# Designing a minibinder against a bacterial PIN domain nuclease

Target sequence: MRLLDSNILIYSQLSEYAYLRPFIFDQDSAVSKITQLEVLGFHRLNDEARQYFVSCFQFINLIEINNSIIDRAILLRQQRKMSLGDAIIAATALCYNATIITRNVKDFAEIAHLNVITPFIVNC

Starting binder sequence: MSVEELLEEFRRIVAENPDDDEIAAKIAEAADRMMPDYEVTMDVPLPKDEDGELIVFINFRNLSSSSSSSGSDFLLALQIDKGRLEARVKRV

The two are predicted to dock like this:
């Protein structure tokens, strides 16, 4: 299972990041409800972008935030400073044994048993 | 009619029309023709550009369903680029 963060979806709307779209539409890909909130709740979201993201969230497997995820996120935040969003993403990945697909690998780098990768191509 | 037969027809249409600006319309027509028991709705959310990939979402809802939910029976995500089609299926 691949757990996608918000930046994967946001950048995928741009033609230069079209290489991200196979990750998004793969049957093994999932998103958290917290990612739906972050993306669709953005106050500067234009109608074209909103339409694209709504279609993405209808297609991609959507993971609810259940009690097991919250319990794990509580433990993570007790051990280190984390935003609520990052704690939920990390907890979800641990509960599902998923790999986090993110632009910002550093945000998750010190969490034990967590697999984190970036699909972004950087200039050589 | 199976989803796989539907996708094979889409691949044929895309391969035979690699430079067609109306490819989404051809796919919509084929979906309606091949799946008469379904309500077919199509979304092309990103603007076309000359060198860009076309993203098409197609929702299939059984016409005999009395459900008023936002649910589709299944969804297709199509990526179309110069006669090539990548397709993903989600069953709801």
């Amino acid at each position: 299972m691949r757990l996608l963060d918000s930046n994967i979806l946001i950048y995928s709307q741009l033609s230069e990041y079209a290489y991200l779209r196979p990750f998004i539409f793969d049957q093994d890909s999932a998103v958290s409800k917290i990612t739906q909130l972050e993306v669709l709740g953005f106050h500067r979201l234009n109608d074209e972008a909103r339409q694209y993201f709504v279609s993405c969230f209808q297609f991609i497997n959507l993971i609810e935030i259940n009690n097991s995820i919250i319990d794990r996120a509580i433990l993570l935040r007790q051990q280190r400073k984390m935003s609520l969003g990052d704690a939920i993403i990390a907890a979800t990945a641990l509960c599902y044994n998923a790999t986090i697909i993110t632009r910002n690998v550093k945000d998750f780098a010190e969490i034990a048993h967590l697999n984190v990768i970036t699909p972004f191509i950087v200039n050589c | 009619m199976s989803v796989e037969e539907l996708l094979e027809e889409f691949r044929r249409i895309v391969a035979e029309n690699p430079d067609d600006d109306e490819i989404a319309a051809k796919i919509a027509e084929a979906a309606d023709r091949m799946m008469p028991d379904y309500e077919v709705t199509m979304d092309v959310p990103l603007p076309k550009d000359e060198d860009g990939e076309l993203i098409v979402f197609i929702n299939f809802r059984n016409l005999s369903s009395s459900s008023s939910s936002s649910g589709s029976d299944f969804l297709l995500a199509l990526q179309i680029d110069k006669g090539r089609l990548e397709a993903r299926v989600k069953r709801v």

All structures and effects described here are computed predictions about the binding interface, and none has been measured.

## F to Q at position 57, L to V at position 75

Claim: this mutant of the binder and the reference (the best design so far, here the starting one) bind the target about equally. True or false?

Prediction: False; the mutant binds worse.

In the reference, binder strand residue F57 rests against target F25 and S55, and L75, on another strand, against target Q58 and F59. The mutant cannot be placed reliably. A polar glutamine and a shorter valine probably cover the two target rings less well.

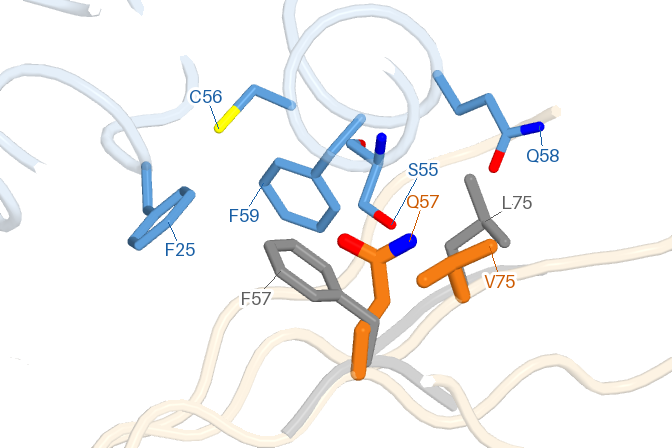
F to Q at 57 and L to V at 75, overlaid on the reference pose near target F25, S55, Q58 and F59, with old side chains gray, new ones orange and target residues blue. In every panel, a dashed line is a polar contact in that particular model; the text goes by what most predictions agree on, which may be fewer bonds.

## P to L at position 45, E to P at position 50, K to R at position 90

What is the consequence for binding?

Prediction: Decline.

Binder loop residue P45 leans on target Q51 and Y52, while E50 has no steady partner. Binder strand residue K90 lies against target F59 and hydrogen-bonds to the backbone of Q58, F59 and I60. The mutant's position is uncertain. Moving a proline may reshape the loop, but no mutation is tested alone.

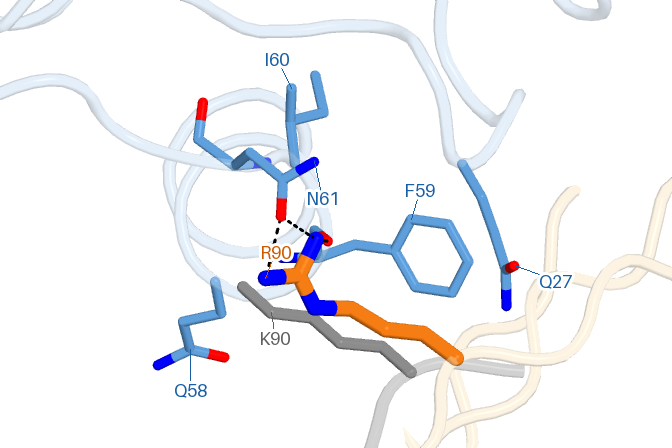
K to R at 90, near target Q58, F59 and I60.

## D to R at position 32, L to M at position 75, A to V at position 77

A colleague thinks this mutant binds more poorly than the reference. Is that so?

Prediction: No, it binds more strongly.

Binder M75 keeps the contacts with target Q58 and F59, and its strand neighbor V77 keeps those with F25 and F59. Binder E53 newly meets target R21, while helix position 32 stays out of contact. Valine suits a strand and may fill the space by the rings better than alanine, though the credit cannot be divided. This mutant becomes the reference.

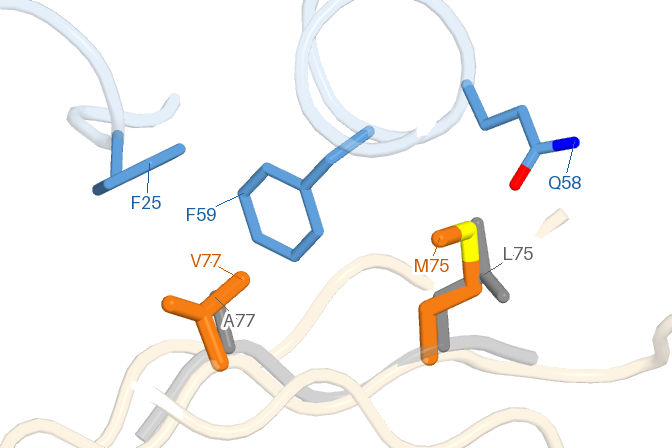
A to V at 77 and L to M at 75, near target F25, Q58 and F59.

## D to E at position 43, F to L at position 57, K to R at position 90

What is the net effect on binding?

Prediction: A large net loss.

In the reference, binder loop residue D43 hydrogen-bonds to target Q51 and S55, F57 touches target F25, Y52 and S55, and K90 holds the target backbone. No dependable arrangement emerges for the mutant. Glutamate may overshoot its partners, and leucine lacks the broad face of a ring.

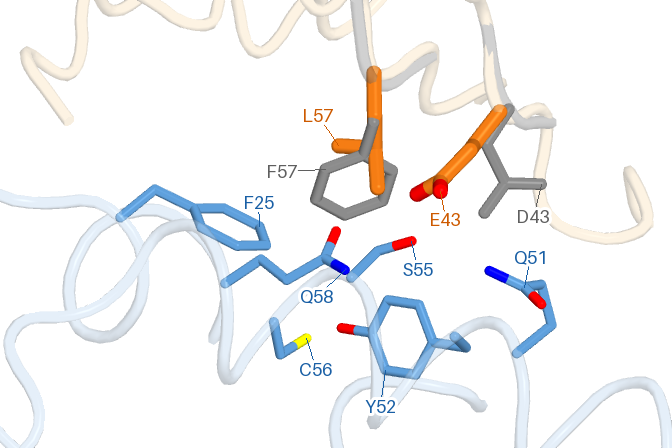
F to L at 57 and D to E at 43, overlaid on the reference pose near target F25, Q51, Y52 and S55.

## E to Q at position 53

Should we expect this mutant to keep, gain or lose binding?

Prediction: It is likely to gain binding.

Binder loop residue E53 touches target A18 and R21 and forms a salt bridge with R21. Q53 makes just a hydrogen bond to R21. The contacts alone do not explain the gain, but a neutral amide may be cheaper to strip of water, and it eases repulsion within an acidic loop. Q53 is carried forward.

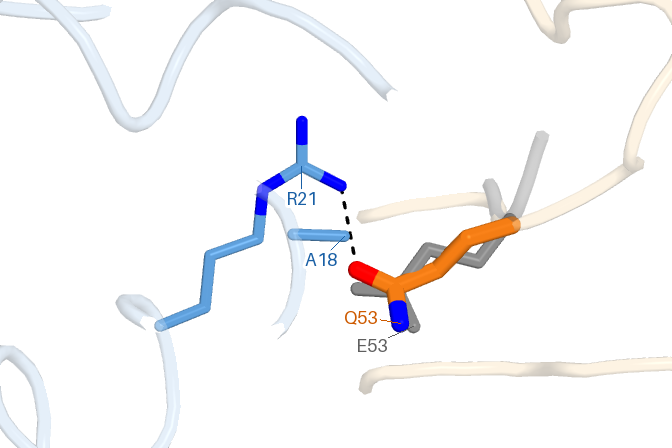
E to Q at 53, near target A18 and R21.

## D to S at position 43, F to L at position 57

Claim: this mutant and the reference bind about equally. True or false?

Prediction: False; the mutant binds far worse.

Binder D43 and F57 both reach target S55, one by a hydrogen bond and one by close contact. With both shortened, the binder has no trustworthy placement. Serine may fall short of target Q51 and S55, and leucine may leave a gap between target F25 and Y52.

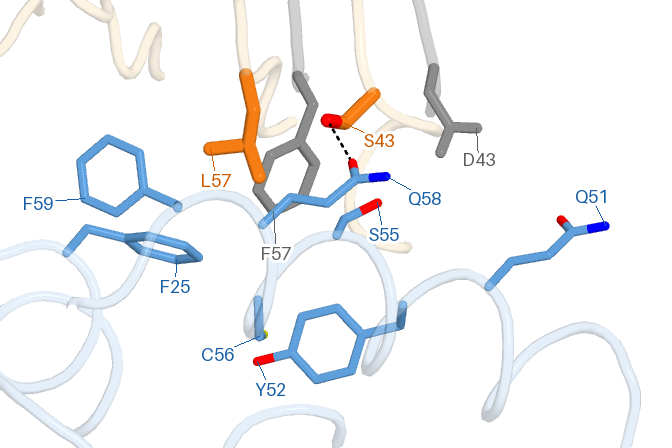
F to L at 57 and D to S at 43, near target F25, Q51, Y52 and S55.

## D to S at position 49, F to P at position 57, K to L at position 90

Which word describes the effect on binding?

Prediction: Decline, and a steep one.

Binder loop residue D49 touches target S15 in the reference, but the mutant's contacts cannot be resolved. Proline at 57 removes the ring and a backbone NH, which can disrupt a strand. Leucine at 90 cannot donate lysine's hydrogen bonds to the target backbone. Either could account for the loss.

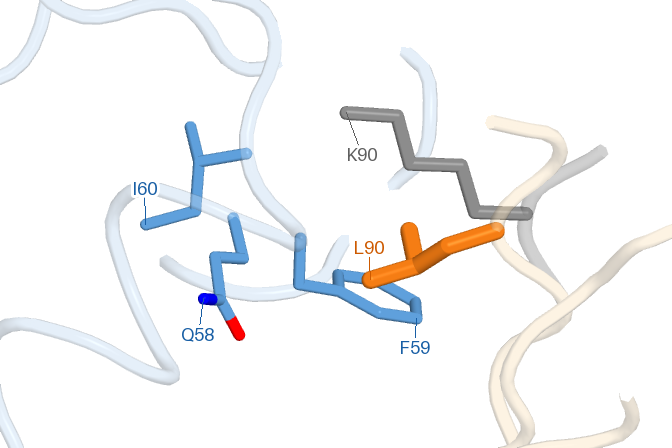
K to L at 90, overlaid on the reference pose near target Q58, F59 and I60.

## L to F at position 46, K to R at position 90

Would you agree with a colleague who expects weaker binding here?

Prediction: No, the mutant binds more strongly.

Binder loop residue F46 keeps leucine's contacts with target Q13 and Y52 and adds E48. Binder R90 still lies on target F59 and extends its backbone hydrogen bonds from Q58 and F59 to I60. Binder I55 gains target F25, while Q53 loses its bond to target R21.

A wider ring and arginine's several donors could both help. Arginine also appeared in two weaker mutants, so those losses may stem from their other mutations. F46 and R90 join the reference.

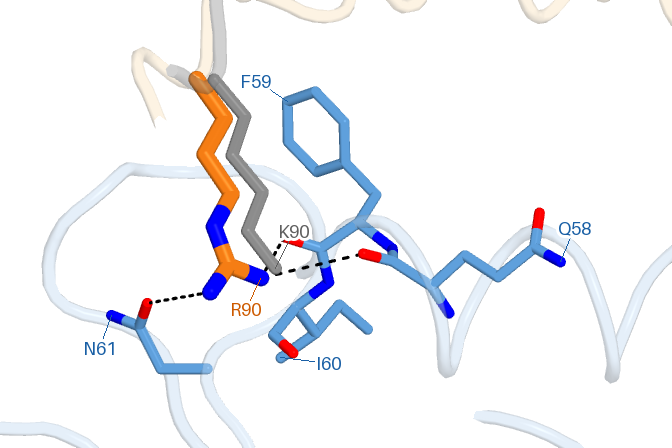
K to R at 90, near target Q58, F59 and I60.

## D to S at position 43, F to L at position 57, with F46 and R90 present

What is the net effect of this pair on the updated reference?

Prediction: A large net loss in binding.

Here binder D43 hydrogen-bonds only to target S55, and F57 still spans target F25, Y52 and S55. Again the mutant finds no reliable position, so F46 and R90 apparently cannot compensate for the shorter side chains.

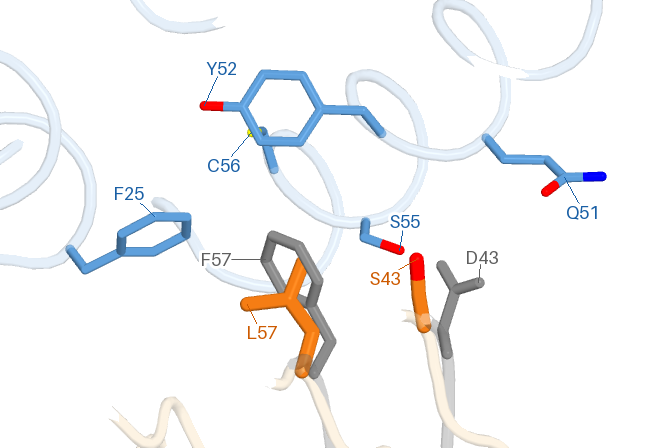
F to L at 57 and D to S at 43, near target F25, Y52 and S55.

## R to A at position 90

Is binding expected to be kept, gained or lost?

Prediction: Much of it is likely to be lost.

Alanine can neither bond to the backbone of target Q58, F59 and I60 nor stretch along the F59 ring as arginine does, and the modelled placement becomes uncertain. Because this mutation stands alone, it points directly to binder R90 as an anchor.

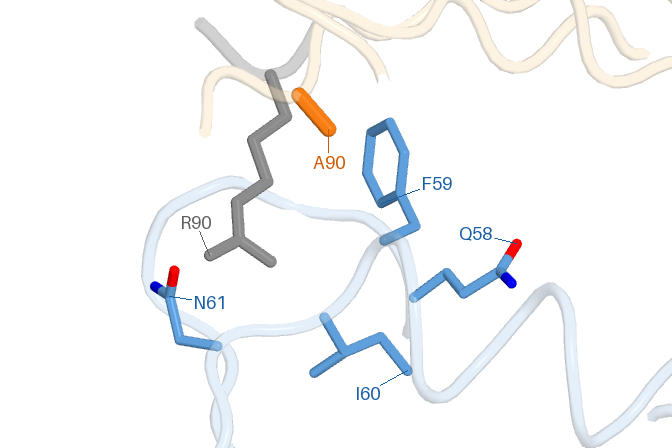
R to A at 90, overlaid on the reference pose near target Q58, F59 and I60.

## P to T at position 45, R to Y at position 90

Claim: binding stays about the same. True or false?

Prediction: False; it is far weaker.

The reference has binder P45 against target Q51 and Y52, but the mutant cannot be positioned with confidence. Threonine may loosen the loop. Tyrosine could lie against target F59, yet its lone hydroxyl is probably a poor substitute for arginine's hydrogen-bond donors.

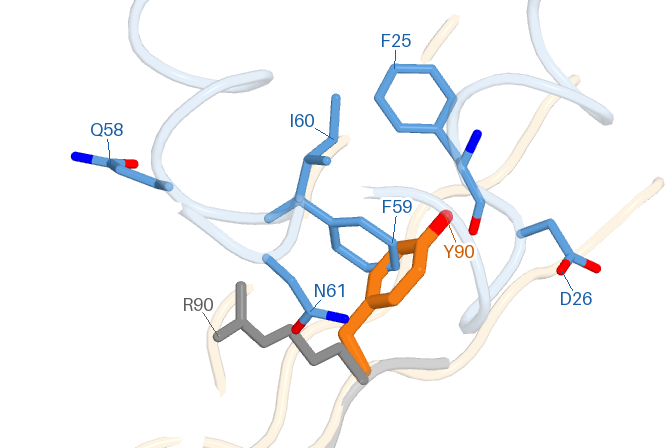
R to Y at 90, overlaid on the reference pose near target Q58, F59 and I60.

## D to G at position 49, Q to I at position 79

How would you sum up the binding change?

Prediction: Improvement.

Binder strand residue I79 gives up glutamine's hydrogen bond to the backbone of target A18 but stays against R21 and P22, whose carbon atoms plausibly suit a nonpolar neighbor. Binder D49 only grazed target S15, and G49 has no steady contact.

Glycine may let the loop resettle: binder K48 now touches target E48 and bonds to it through its own backbone, and Q53 regains target R21. Binder P45 loses target Q51 and Y52, and I55 loses F25. Both mutations are kept, their separate effects unknown.

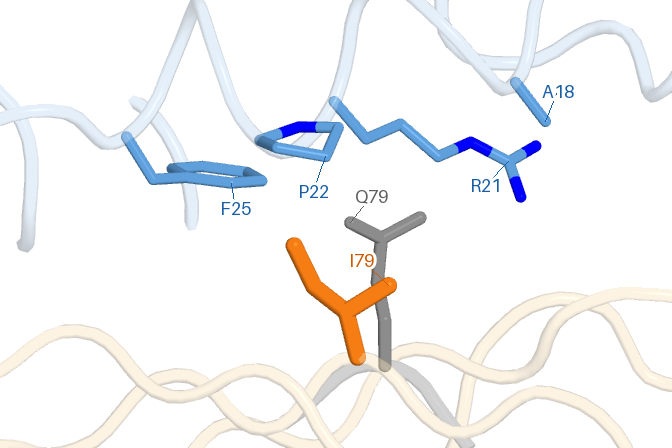
Q to I at 79, near target A18, R21 and P22.

## R to F at position 88, R to F at position 90

My colleague suspects this mutant binds more poorly. What is your opinion?

Prediction: Your colleague is right, by a wide margin.

Binder R88, on the same strand as R90, touches target P22, F25 and F59 and hydrogen-bonds to the P22 backbone. Phenylalanines might seem suited to these rings, but they cannot make either arginine's hydrogen bonds. That may be why no convincing complex emerges.

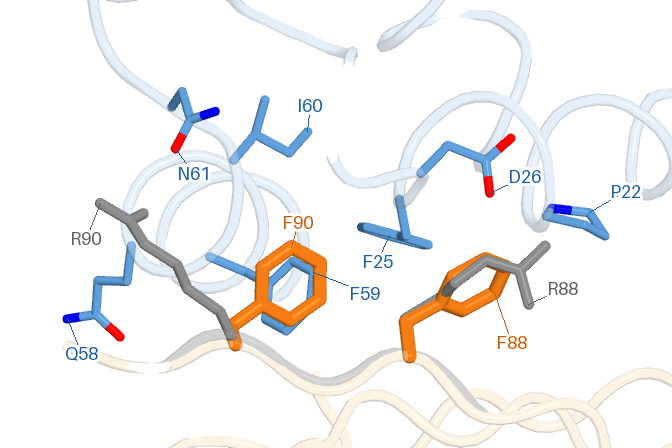
R to F at 88 and 90, overlaid on the reference pose near target P22, F25 and F59.

## D to N at position 43, V to I at position 89

What do these mutations do to binding overall?

Prediction: They give a net gain.

Binder N43 keeps the hydrogen bond to target S55 and adds one to Q58, plausibly because an amide both donates and accepts. Strand position 89 only brushes target F59, before and after. Binder D51 gains a bond to the backbone of target S15. The contacts suggest N43 matters more, though it is not tested alone. Both mutations enter the reference.

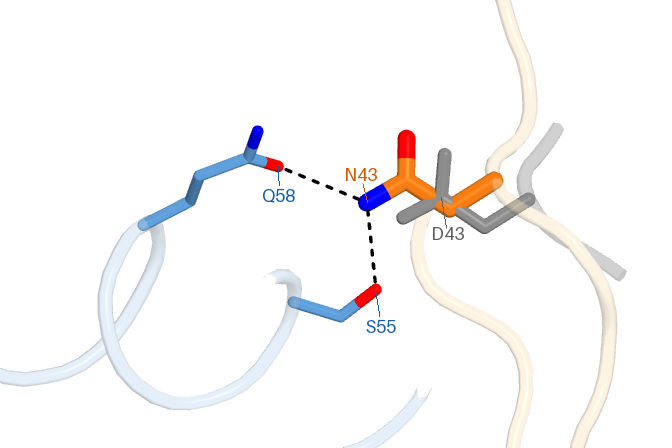
D to N at 43, near target S55 and Q58.

## L to R at position 63, I to M at position 79

Will this mutant keep, gain or lose binding?

Prediction: It is likely to lose a great deal.

Binder M79 reaches target F25 as well as R21 and P22, while loop position 63 stays out of contact. The whole binder shifts. Its N43 trades the bond to target Q58 for contact with Q51, P45 meets Q13 and R21, V44 leaves Q51, and F46 leaves Y52. The longer methionine may push the binder out of place, or R63 may disturb its fold.

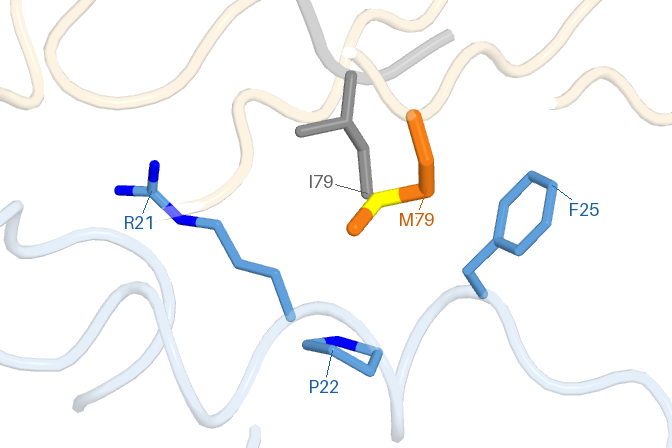
I to M at 79, near target R21, P22 and F25.

## F to L at position 57, E to M at position 86

Claim: this mutant binds about as well as the reference. True or false?

Prediction: False; it binds far worse.

Binder L57 retains target S55 but loses F25 and Y52, while strand position 86 touches target P22 either way. Binder F46 abandons target Q13 and E48 for F25 and S55, as if filling the vacancy. The loop's backbone bond from K48 to target E48 gives way to one from P47 to target R21. The missing ring at 57 seems the likelier cause.

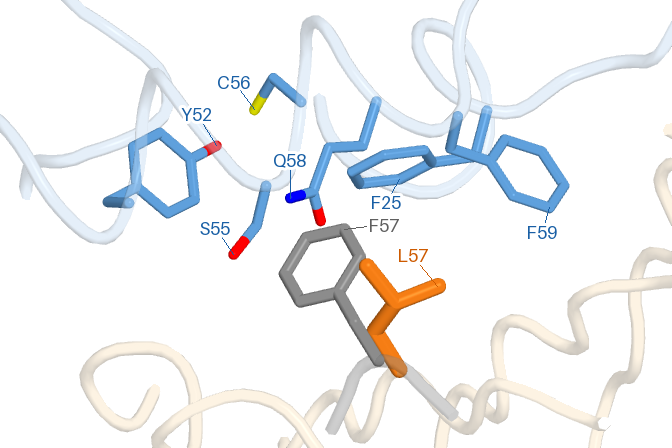
F to L at 57, near target F25, Y52 and S55.

## F to S at position 57, R to W at position 90

What verdict fits the change in binding?

Prediction: Decline, and a large one.

Serine is probably too small to span target F25, Y52 and S55 as binder F57 does. Tryptophan is rigid and may not reproduce binder R90's bond to the backbone of target F59. The mutant's placement is too uncertain to tell which matters more.

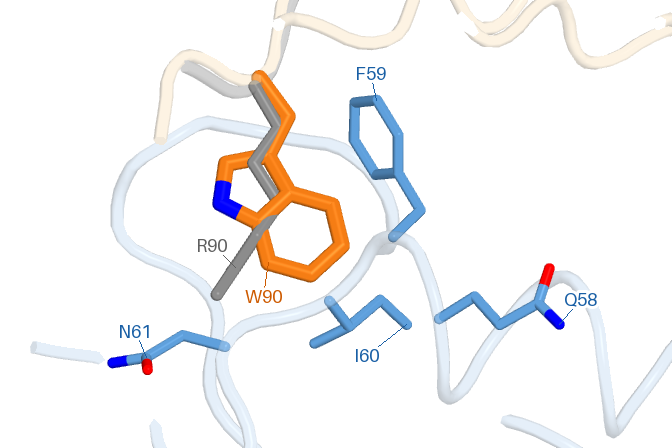
R to W at 90, overlaid on the reference pose near target Q58, F59 and I60.

## What this target wants from a binder

The best design is the reference that gained N43 and I89, and it also carries R32, F46, G49, Q53, M75, V77, I79 and R90. It has a confidently modelled interface and is predicted to bind far better than the start.

Final binder sequence: MSVEELLEEFRRIVAENPDDDEIAAKIAEAARRMMPDYEVTMNVPFPKGEDGQLIVFINFRNLSSSSSSSGSDFMLVLIIDKGRLEARIRRV

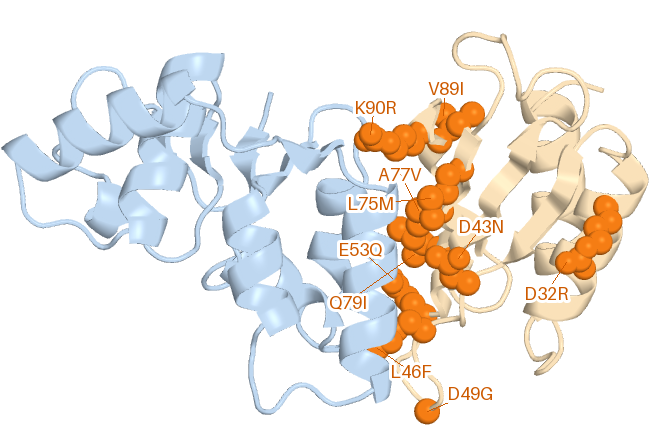
The final complex, with the target pale blue, the binder pale orange and side chains that differ from the start as orange spheres.

The predictions favor a nonpolar strand surface over the target's rings. Binder F57 spans target F25 and Y52, and every mutant replacing it fares worse, though always alongside other mutations. Binder M75 and V77 cover target F59, and I79 meets R21 and P22.

Beside this surface, they favor long hydrogen-bond donors. Binder R88 and R90 lie against target rings while bonding to the backbone at P22 and F59. In the binder's loop, they favor an aromatic F46 against target Q13, E48 and Y52, a flexible G49, and neutral amides: N43 for target S55 and Q58, and Q53 for target R21.

The predictions argue against shrinking F57 and against small or nonpolar or aromatic replacements for R90. More tentatively, they discourage serine or glutamate at 43, replacing P45, and methionine at 79, each tried only in combination.